Designing a minibinder for a helix-turn-helix transcriptional regulator

The target was a helix-turn-helix transcriptional regulator from Paenibacillaceae. Its site combined helices and loops, with basic side chains set among hydrophobic and aromatic ones.

Target sequence: MIGRARYAPETVKDWTLKLLLDLKLKLHSLHSIRPSYSAESLHKELVDIYSLSELGAWLKGHLERIAALTEAGSGASRRTEVAEACRYVSLRLHTRISLDEAAGHLHLNPSYFSRLFKKETGMTFIEYITRMKMERAKELLDGTRHSVGEIGEMLGYDNQSYFIKTFKGYTGATPMEYRR

Starting binder, a helical design of 94 residues: SPVDEEDLDFYIELMAEFSEDLKELDVLEEAAEALGSDSLKIQVEDLMDAIFAAIDALDGILNGGDEESYPKLEEAAEEIEEASEEVLEAAAAL

Co-folded model of the target and the binder:
């Protein structure tokens, strides 16, 4: 935290408004790419979400969040859970690793796990998985003759274009350029 | 893969942008704690939960176009809208 004057209420209000307007624009863009289903289908999904599944999920998540905050007593315990999450990832780089599966392995609520992991490491769990896979990709590109497509598959990517773009975003070069 | 090439770039960029939003929300949560606003802190956490869910759904779409991931993304987007309104209300009450 950098000085208490930095968190003046008016400054926080203005910043919050900007952040939420940016989020709203992103959601608008998402809806524009995936236009809603038919009016009847969309209406039925919204009713189900609000009346049955969404209420249940919200209540369950809220109660689990409270319980996790109560049980999280020390930083040492939290760091042990993060270390176990990192080991989980390192042993499964050849697969598609999901947040739900990792949280289940640790016997943690997914929402709590997501916040814990980001707080302790500074990055999201998905970002961490990506970094580990990209470092492994570099090793495979340097040390083997596997094609770019094969390396992507070995690291649990079903979409080769996604693998290539992710590698370029991480290293600054495509896998083919890197291998040179 | 079932993901259209034009949509692939959009989903990759959207996921990266949501990840940046989480960094800003960390600072907003810190500000809420410093200001003693439990209401704002709770609402920011709920918004972060919705954004984490969106990121997970986007990852599922990108890693193979999971049929379940598209409804999950739509649900997360709705949760982001709802939680954003709660965060705005809590911040306005500062």
């Amino acid at each position: 935290m950098i000085g208490r004057a930095r968190y003046a209420p008016e400054t926080v209000k203005d910043w919050t408004l900007k952040l939420l307007l940016d989020l709203k624009l992103k959601l608008h863009s998402l809806h524009s790419i995936r236009p809603s289903y038919s009016a009847e289908s969309l209406h039925k999904e919204l009713v189900d979400i609000y009346s049955l599944s969404e209420l249940g999920a919200w209540l369950k998540g809220h109660l689990e969040r409270i319980a996790a905050l109560t049980e999280a007593g020390s930083g040492a315990s939290r760091r042990t859970e993060v270390a176990e999450a990192c080991r989980y990832v390192s042993l499964r780089l050849h697969t598609r690793i999901s947040l739900d599966e990792a949280a289940g392995h640790l016997h943690l609520n997914p929402s709590y796990f997501s916040r814990l992991f980001k707080k302790e490491t500074g990055m999201t769990f998905i970002e961490y998985i990506t970094r580990m896979k990209m470092e492994r990709a570099k090793e495979l590109l340097d040390g083997t003759r596997h094609s770019v497509g094969e390396i992507g598959e070995m690291l649990g990517y079903d979409n080769q274009s996604y693998f290539i773009k992710t590698f370029k975003g991480y290293t600054g070069a495509t896998p083919m350029e890197y291998r040179r | 893969s079932p993901v259209d090439e034009e949509d692939l770039d959009f989903y990759i960029e959207l996921m990266a942008e949501f990840s940046e939003d989480l960094k800003e929300l960390d600072v907003l949560e810190e500000a809420a704690e410093a200001l003693g606003s439990d209401s704002l802190k709770i609402q920011v956490e709920d918004l972060m939960d919705a954004i984490f869910a969106a990121i997970d759904a986007l990852d599922g779409i990108l890693n193979g176009g999971d049929e379940e991931s598209y409804p999950k993304l739509e649900e997360a987007a709705e949760e982001i809208e709802e939680a954003s309104e709660e965060v705005l209300e809590a911040a306005a009450a500062l």

In the starting model, binder helix 1 lay against target Tyr162 and Lys165, while helix 2 ran from target Arg115 and Lys118 past Ile126 to Arg96. All three binder helices also touched the target's N-terminal region. Every structure and outcome here was computed rather than measured. Each variant was made from, and compared with, the best design so far, called the working design.

1. Asp66Ser replaced a binder loop residue that formed a salt bridge with target Arg96. What followed for predicted binding was no net effect, and the starting design was kept. Serine made no lasting contact with the target, which suggested that this loop salt bridge contributed little.

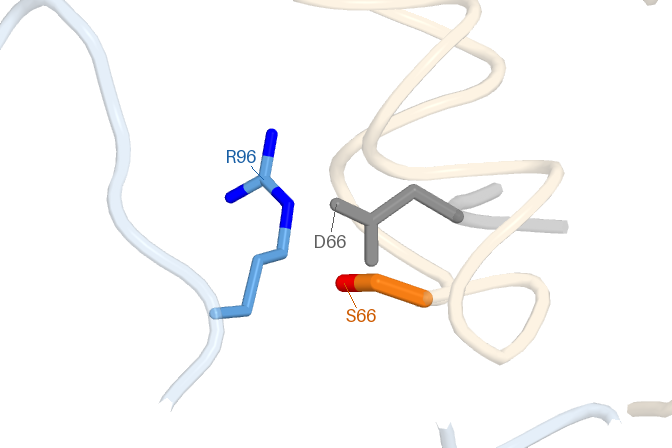
Asp66Ser beside target Arg96, with the old side chain in gray, the new one in orange and target residues in blue. These views use one predicted model apiece and draw its polar contacts as dashes; the description keeps to bonds found in a majority of the models.

2. Leu62Met changed a helix 2 residue that rested against target Tyr162. Predicted binding moved upward, and this became the working design. Met62 kept the tyrosine contact and added a backbone hydrogen bond to target Asn159. Binder Asn63 stopped packing against target Arg96 and hydrogen-bonded to the backbone of target Gly156 and Asp158. The flexible, unbranched methionine probably let the helix end settle against this target loop.

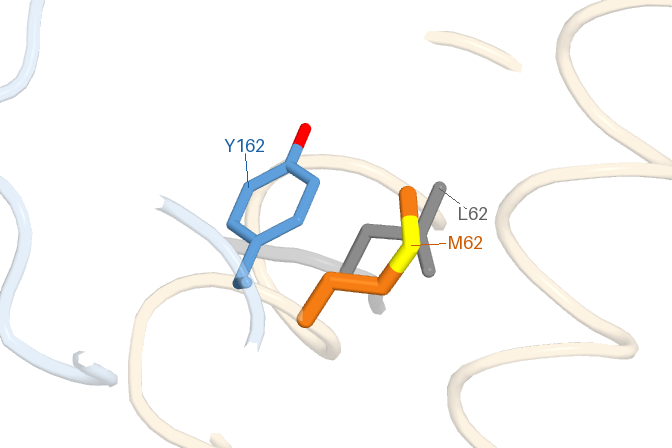
Leu62Met beside target Tyr162.

3. Asp9Arg reversed the charge of a helix 1 residue that paired with target Lys165. The variant was predicted to be a poorer binder than the working design and was dropped. Arginine placed a positive charge close to the lysine, so repulsion had probably taken the place of attraction. A new backbone hydrogen bond from binder Asp56 to target Arg96 did not compensate.

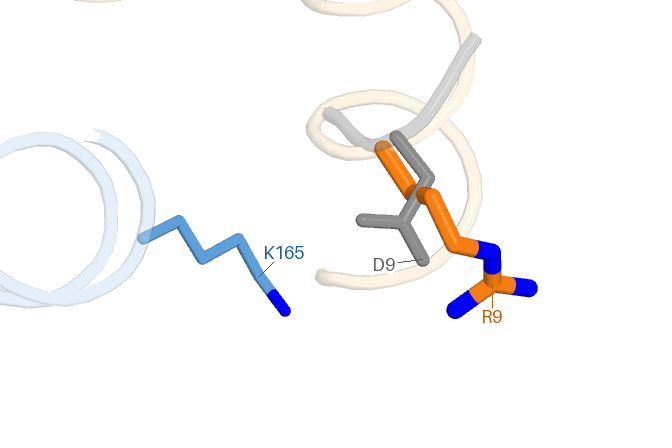
Asp9Arg beside target Lys165.

4. Glu30Tyr/Lys72Trp altered two peripheral binder residues: Glu30 in helix 1 grazed target Tyr7 and Ile66, and Lys72 in helix 3 grazed target Asp100. The computed effect on binding was neutral, and neither was kept. Tyr30 lay against target Tyr7, Ile66 and Thr70, while Trp72 found no stable partner. Extra aromatic packing here apparently counted for little.

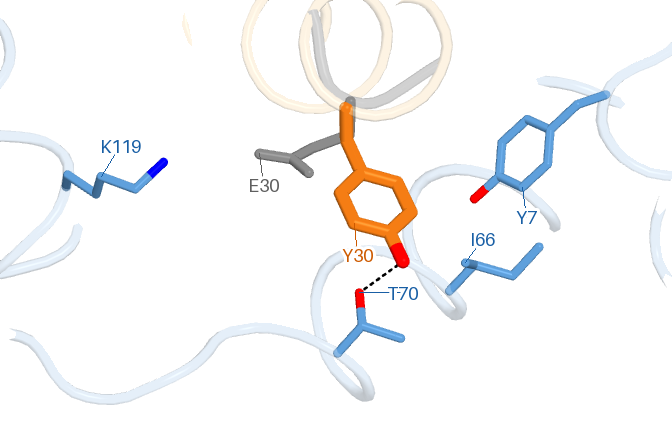
Glu30Tyr with target Tyr7, Ile66, Thr70 and Lys119.

5. Asp9Asn removed the charge from the helix 1 partner of target Lys165 while preserving its size. No net change in predicted binding followed, so Asp9 stayed. Asparagine made a hydrogen bond to the lysine in place of the salt bridge. Read alongside Asp9Arg, this suggested that the position accepted an acidic or a neutral hydrogen-bond acceptor but disfavored positive charge.

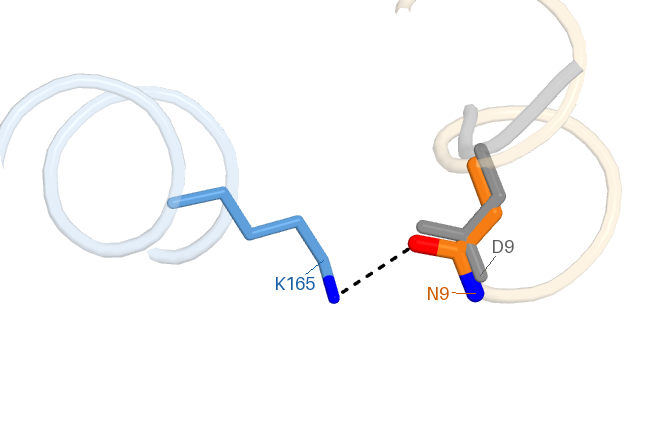
Asp9Asn beside target Lys165.

6. Met15Leu/Glu45Asp changed Met15 in helix 1, which lightly touched target Ile126 and Tyr162, and Glu45 in helix 2, which lay against target Arg115. The direction of predicted binding was downward, and the pair was discarded. Leu15 held no consistent contact, although Asp45 gained a salt bridge to Arg115 and binder Ser19 a hydrogen bond to target Glu127. The contacts did not explain the decline, and neither replacement was tested alone.

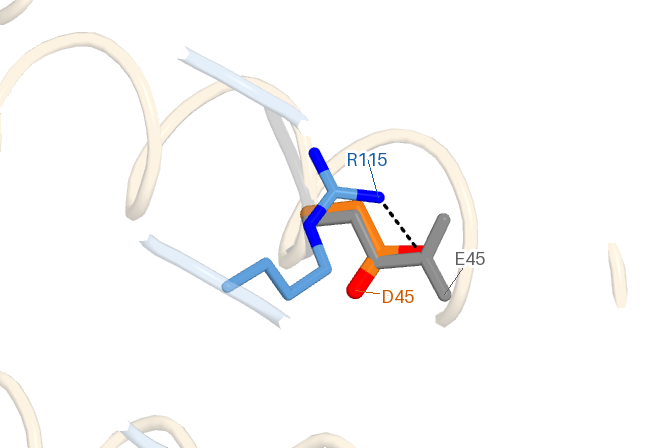
Glu45Asp beside target Arg115.

7. Ala34Trp enlarged a helix 1 residue that sat against target Tyr7. The variant was expected to bind on par with the working design and was not adopted. Tryptophan touched the same tyrosine and nothing new, so its extra surface seemed to go unused.

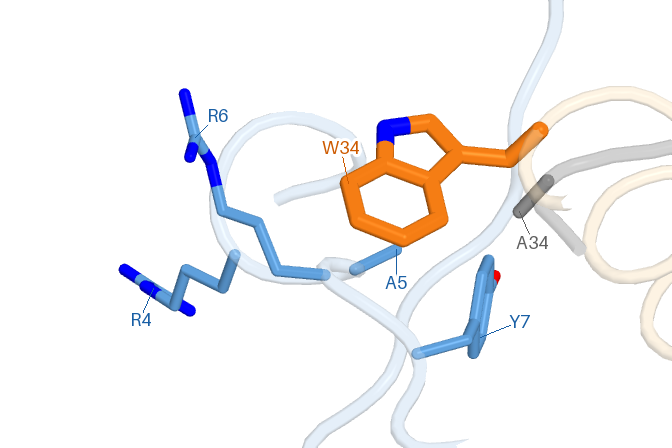
Ala34Trp with target Arg4, Ala5, Arg6 and Tyr7.

8. Asp49Asn neutralized a helix 2 residue that contacted target Ser111 and formed a salt bridge with target Arg115. The modelled effect on binding was neutral, and Asp49 remained. Asparagine kept the serine contact but lost the bridge. Binder Glu45 now paired with Arg115, and binder Asp56 with target Arg96, so other acids may have made up the difference.

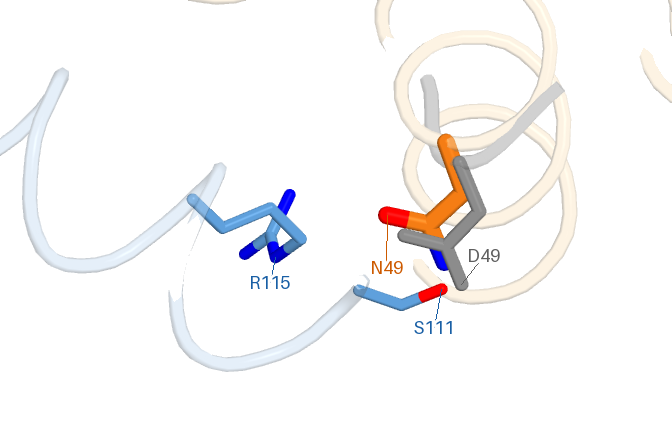
Asp49Asn with target Ser111 and Arg115.

9. Phe10Tyr/Glu17Asp changed two helix 1 residues: Phe10 lay against target Ser29, Leu30 and Ile33, and Glu17 against target Lys26. The pair brought no net effect on predicted binding, and the working design stood. Both new residues kept those contacts, and Tyr10 added a hydrogen bond to the Leu30 backbone. Packing lost at binder Leu14 and Glu24 may have offset it.

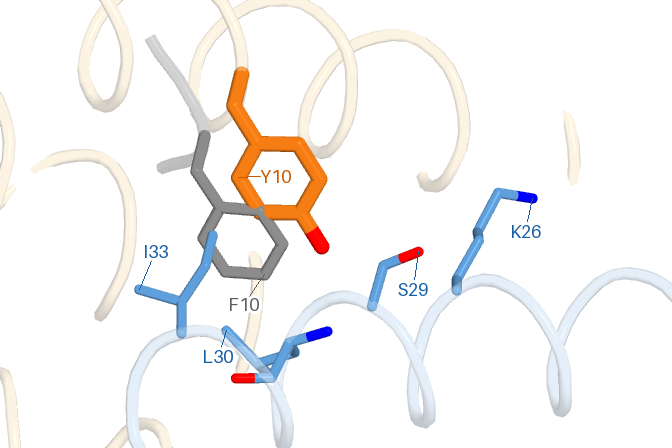
Phe10Tyr with target Lys26, Ser29, Leu30 and Ile33.

10. Leu8Gln put a polar side chain where helix 1 nestled against target Ser161, Tyr162 and Lys165. Predicted binding went down, and leucine was retained. Glutamine kept these neighbors and even hydrogen-bonded to target Asn159 and Lys165. An amide gives up bonds to water on entering an interface, and the new bonds probably did not repay that cost and the loss of a hydrophobic group.

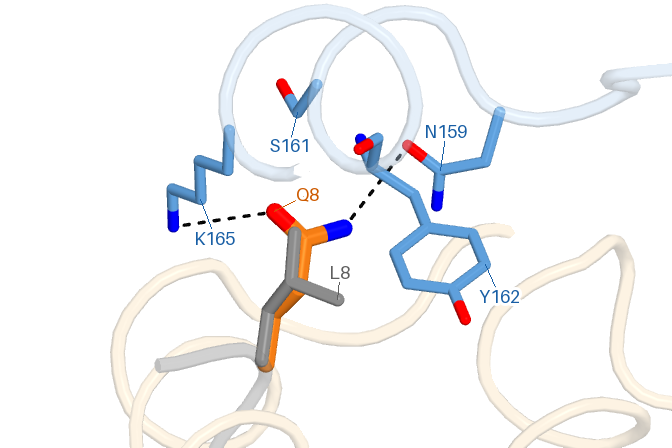
Leu8Gln with target Asn159, Ser161, Tyr162 and Lys165.

11. Asn63Met replaced the helix 2 residue that hydrogen-bonded to the backbone of target Gly156 and Asp158 and touched target Tyr157 and Tyr162. The variant was predicted to be a better binder and became the working design. In a shifted pose, Met63 packed among target Arg96, Gly156, Tyr157 and Tyr162, while its backbone bonded to that of target Asp158 and Asn159. Binder Asp56 also gained a salt bridge and a backbone hydrogen bond to Arg96, and some N-terminal target contacts disappeared. Methionine likely filled this partly aromatic niche better, leaving the main chain to satisfy the loop's polar groups.

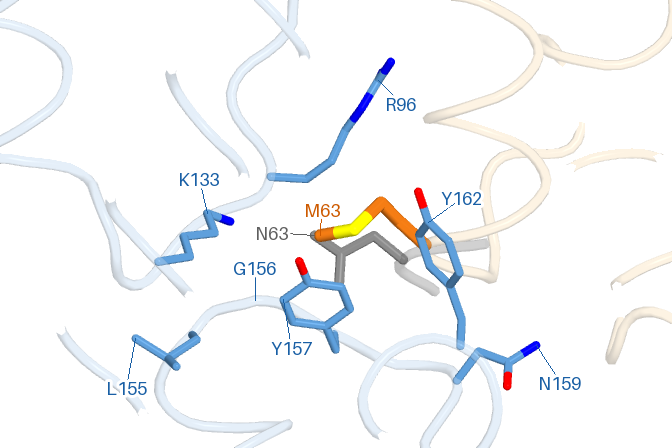
Asn63Met with target Arg96, Gly156, Tyr157, Asn159 and Tyr162.

12. Met15Lys/Glu24Ala altered helix 1, where Met15 brushed target Ile126 and Tyr162 and Glu24 now rested on target Gly56. The effect on predicted binding was detrimental, and both were dropped. The binder moved, Lys15 hydrogen-bonded to Tyr162, and Ala24 scarcely reached target Leu19. Binder Asp21 also approached target Asp22, a possible source of repulsion. Both variants lacking Met15 had fared worse, hinting that it mattered, but each carried a second replacement.

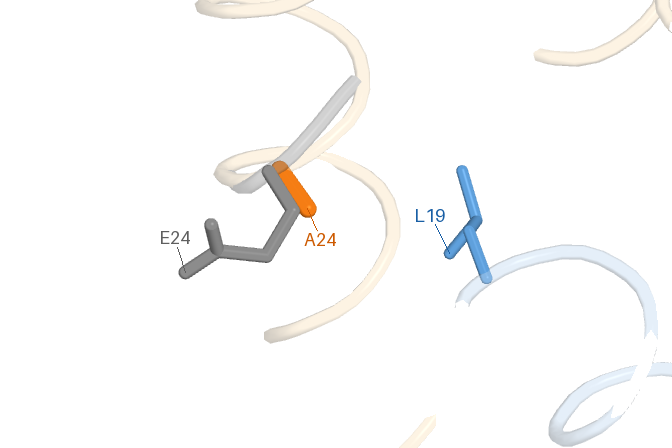
Glu24Ala beside target Leu19, with the old binder superimposed on the new pose.

13. Ala77Asp/Leu88Glu introduced two acids into helix 3, where Ala77 skimmed target Trp15 and Leu88 now lay against target Lys26. What followed was an enhancement of predicted binding, and both joined the working design. The pose shifted, and neither acid held a stable target contact, so direct contacts did not account for the gain. A more polar helix 3 may have discouraged a competing arrangement against the target's N-terminal region, though neither replacement could be credited alone.

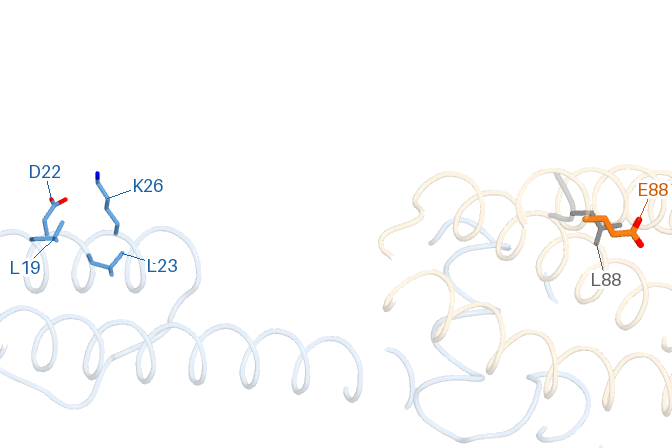
Leu88Glu with target Leu19, Asp22, Leu23 and Lys26.

14. Asp59Val replaced a helix 2 residue that touched target Ile126 and by now formed a salt bridge with target Arg96. Predicted binding fell steeply, and Asp59 was kept. The variant could not be placed reliably on the target, leaving no new contacts to interpret. Valine cannot pair with arginine, and its branching near the backbone suits helices poorly; either could have contributed.

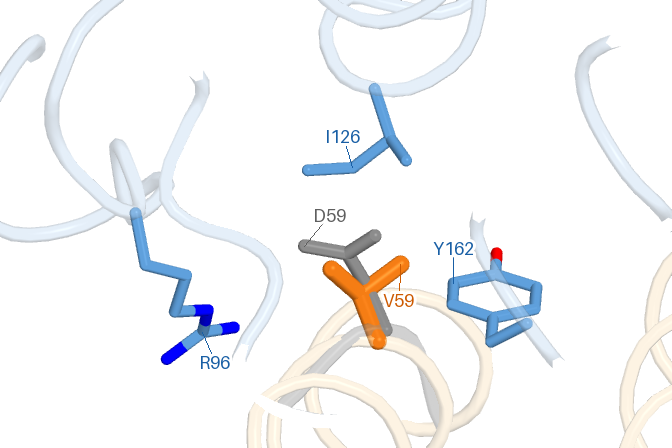
Asp59Val superimposed on the earlier design's pose, with target Arg96, Ile126 and Tyr162.

15. Leu8Trp placed a large aromatic ring at the helix 1 contact with target Ser161, Tyr162 and Lys165. This was predicted to be a far poorer binder than the working design and was discarded. Tryptophan touched target Asn159, Tyr162 and Lys165, but the pose changed and binder Met63 lost its backbone bond to Asn159. Together with Leu8Gln, this implied that the position needed moderate size as well as hydrophobicity.

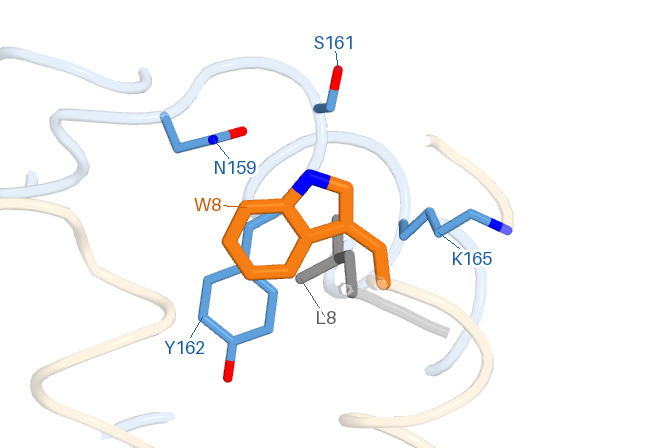
Leu8Trp with target Asn159, Ser161, Tyr162 and Lys165.

16. Asp56Ser/Met63Asn changed two helix 2 residues. Asp56 formed a salt bridge with target Arg96 and hydrogen-bonded to the backbone of target Leu99, while Met63 occupied the niche beside target Tyr157 and Tyr162. The computed effect on binding was strongly detrimental, and the pair was rejected. In the altered pose, Ser56 only grazed Leu99, Asn63 resumed its earlier loop hydrogen bonds, and binder Asp59 lost its bridge to Arg96. Undoing Asn63Met probably explained part of the fall, and weaker pairing with Arg96 may have added to it.

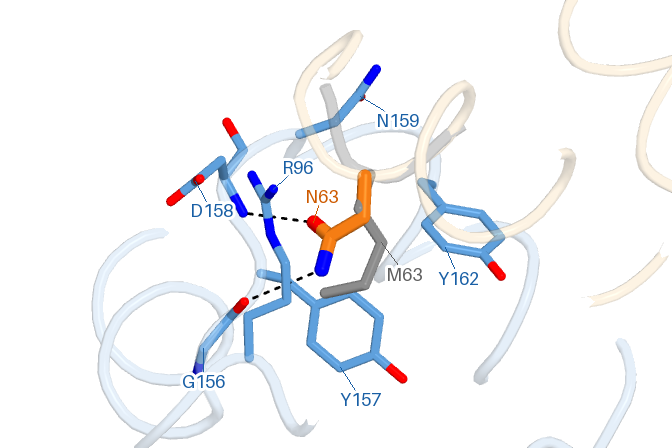
Met63Asn with target Arg96, Gly156, Tyr157, Asp158, Asn159 and Tyr162, the old binder superimposed on the new pose.

17. Phe52Tyr added a hydroxyl to the helix 2 ring that lay across target Ser114, Arg115 and Lys118. Predicted binding moved downward, and Phe52 stayed. As the binder shifted, tyrosine exchanged the Arg115 contact for target Thr124, binder Leu22 left Lys118, and binder Phe10 returned to the target's N-terminal region. The hydroxyl may have been hard to accommodate where the plain ring fitted the nonpolar stems of the basic side chains.

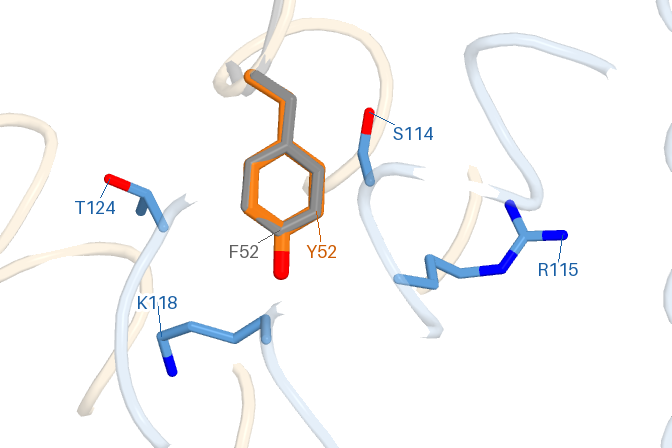
Phe52Tyr with target Ser114, Arg115, Lys118 and Thr124, the old binder superimposed on the new pose.

18. Met62Trp enlarged the helix 2 residue resting on target Tyr162. A large impairment of predicted binding followed, and methionine was retained. No dependable bound arrangement emerged, so the cause remained uncertain. Since leucine and methionine both fitted here, the rigid indole was probably too bulky.

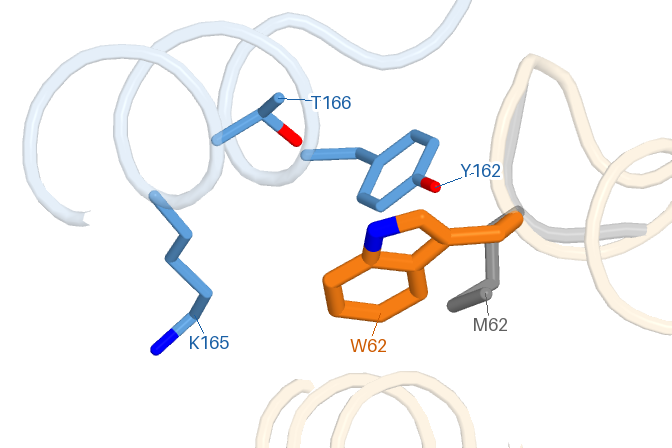
Met62Trp superimposed on the earlier design's pose, with target Tyr162, Lys165 and Thr166.

The best design overall was variant 13, which carried Leu62Met/Asn63Met/Ala77Asp/Leu88Glu. It was predicted to bind far better than the starting design, and its interface was modelled with confidence.

Final sequence: SPVDEEDLDFYIELMAEFSEDLKELDVLEEAAEALGSDSLKIQVEDLMDAIFAAIDALDGIMMGGDEESYPKLEEADEEIEEASEEVEEAAAAL

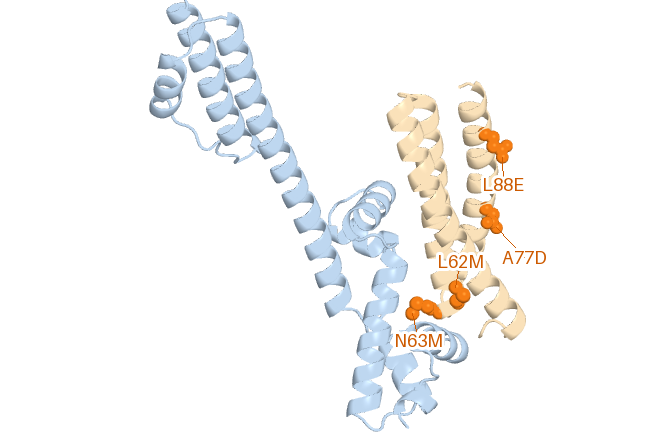
The whole final complex, with the target in pale blue, the binder in pale orange and side chains that differ from the start as orange spheres.

The predictions favored an interface carried by binder helices 1 and 2, with medium-sized hydrophobic residues around target Tyr162: Leu8, Met62, Met63 and the untested Ile12. They also favored phenylalanine at binder position 52, against target Arg115 and Lys118. Acids suited the basic surface, especially binder Asp59 and probably Asp56 facing target Arg96. The salt bridges of binder Asp9, Asp49 and Asp66 could each be given up for a neutral polar residue at little predicted cost, and helix 3 did better with the acidic pair at positions 77 and 88, off the interface.

The predictions argued against tryptophan at binder positions 8 and 62, glutamine at 8, positive charge at 9, a ring hydroxyl at 52 and valine at 59. Larger aromatic residues facing the target's N-terminal region brought no computed benefit. Close fit around target Tyr162 and charge pairing at target Arg96 appeared to matter more than simply adding contacts.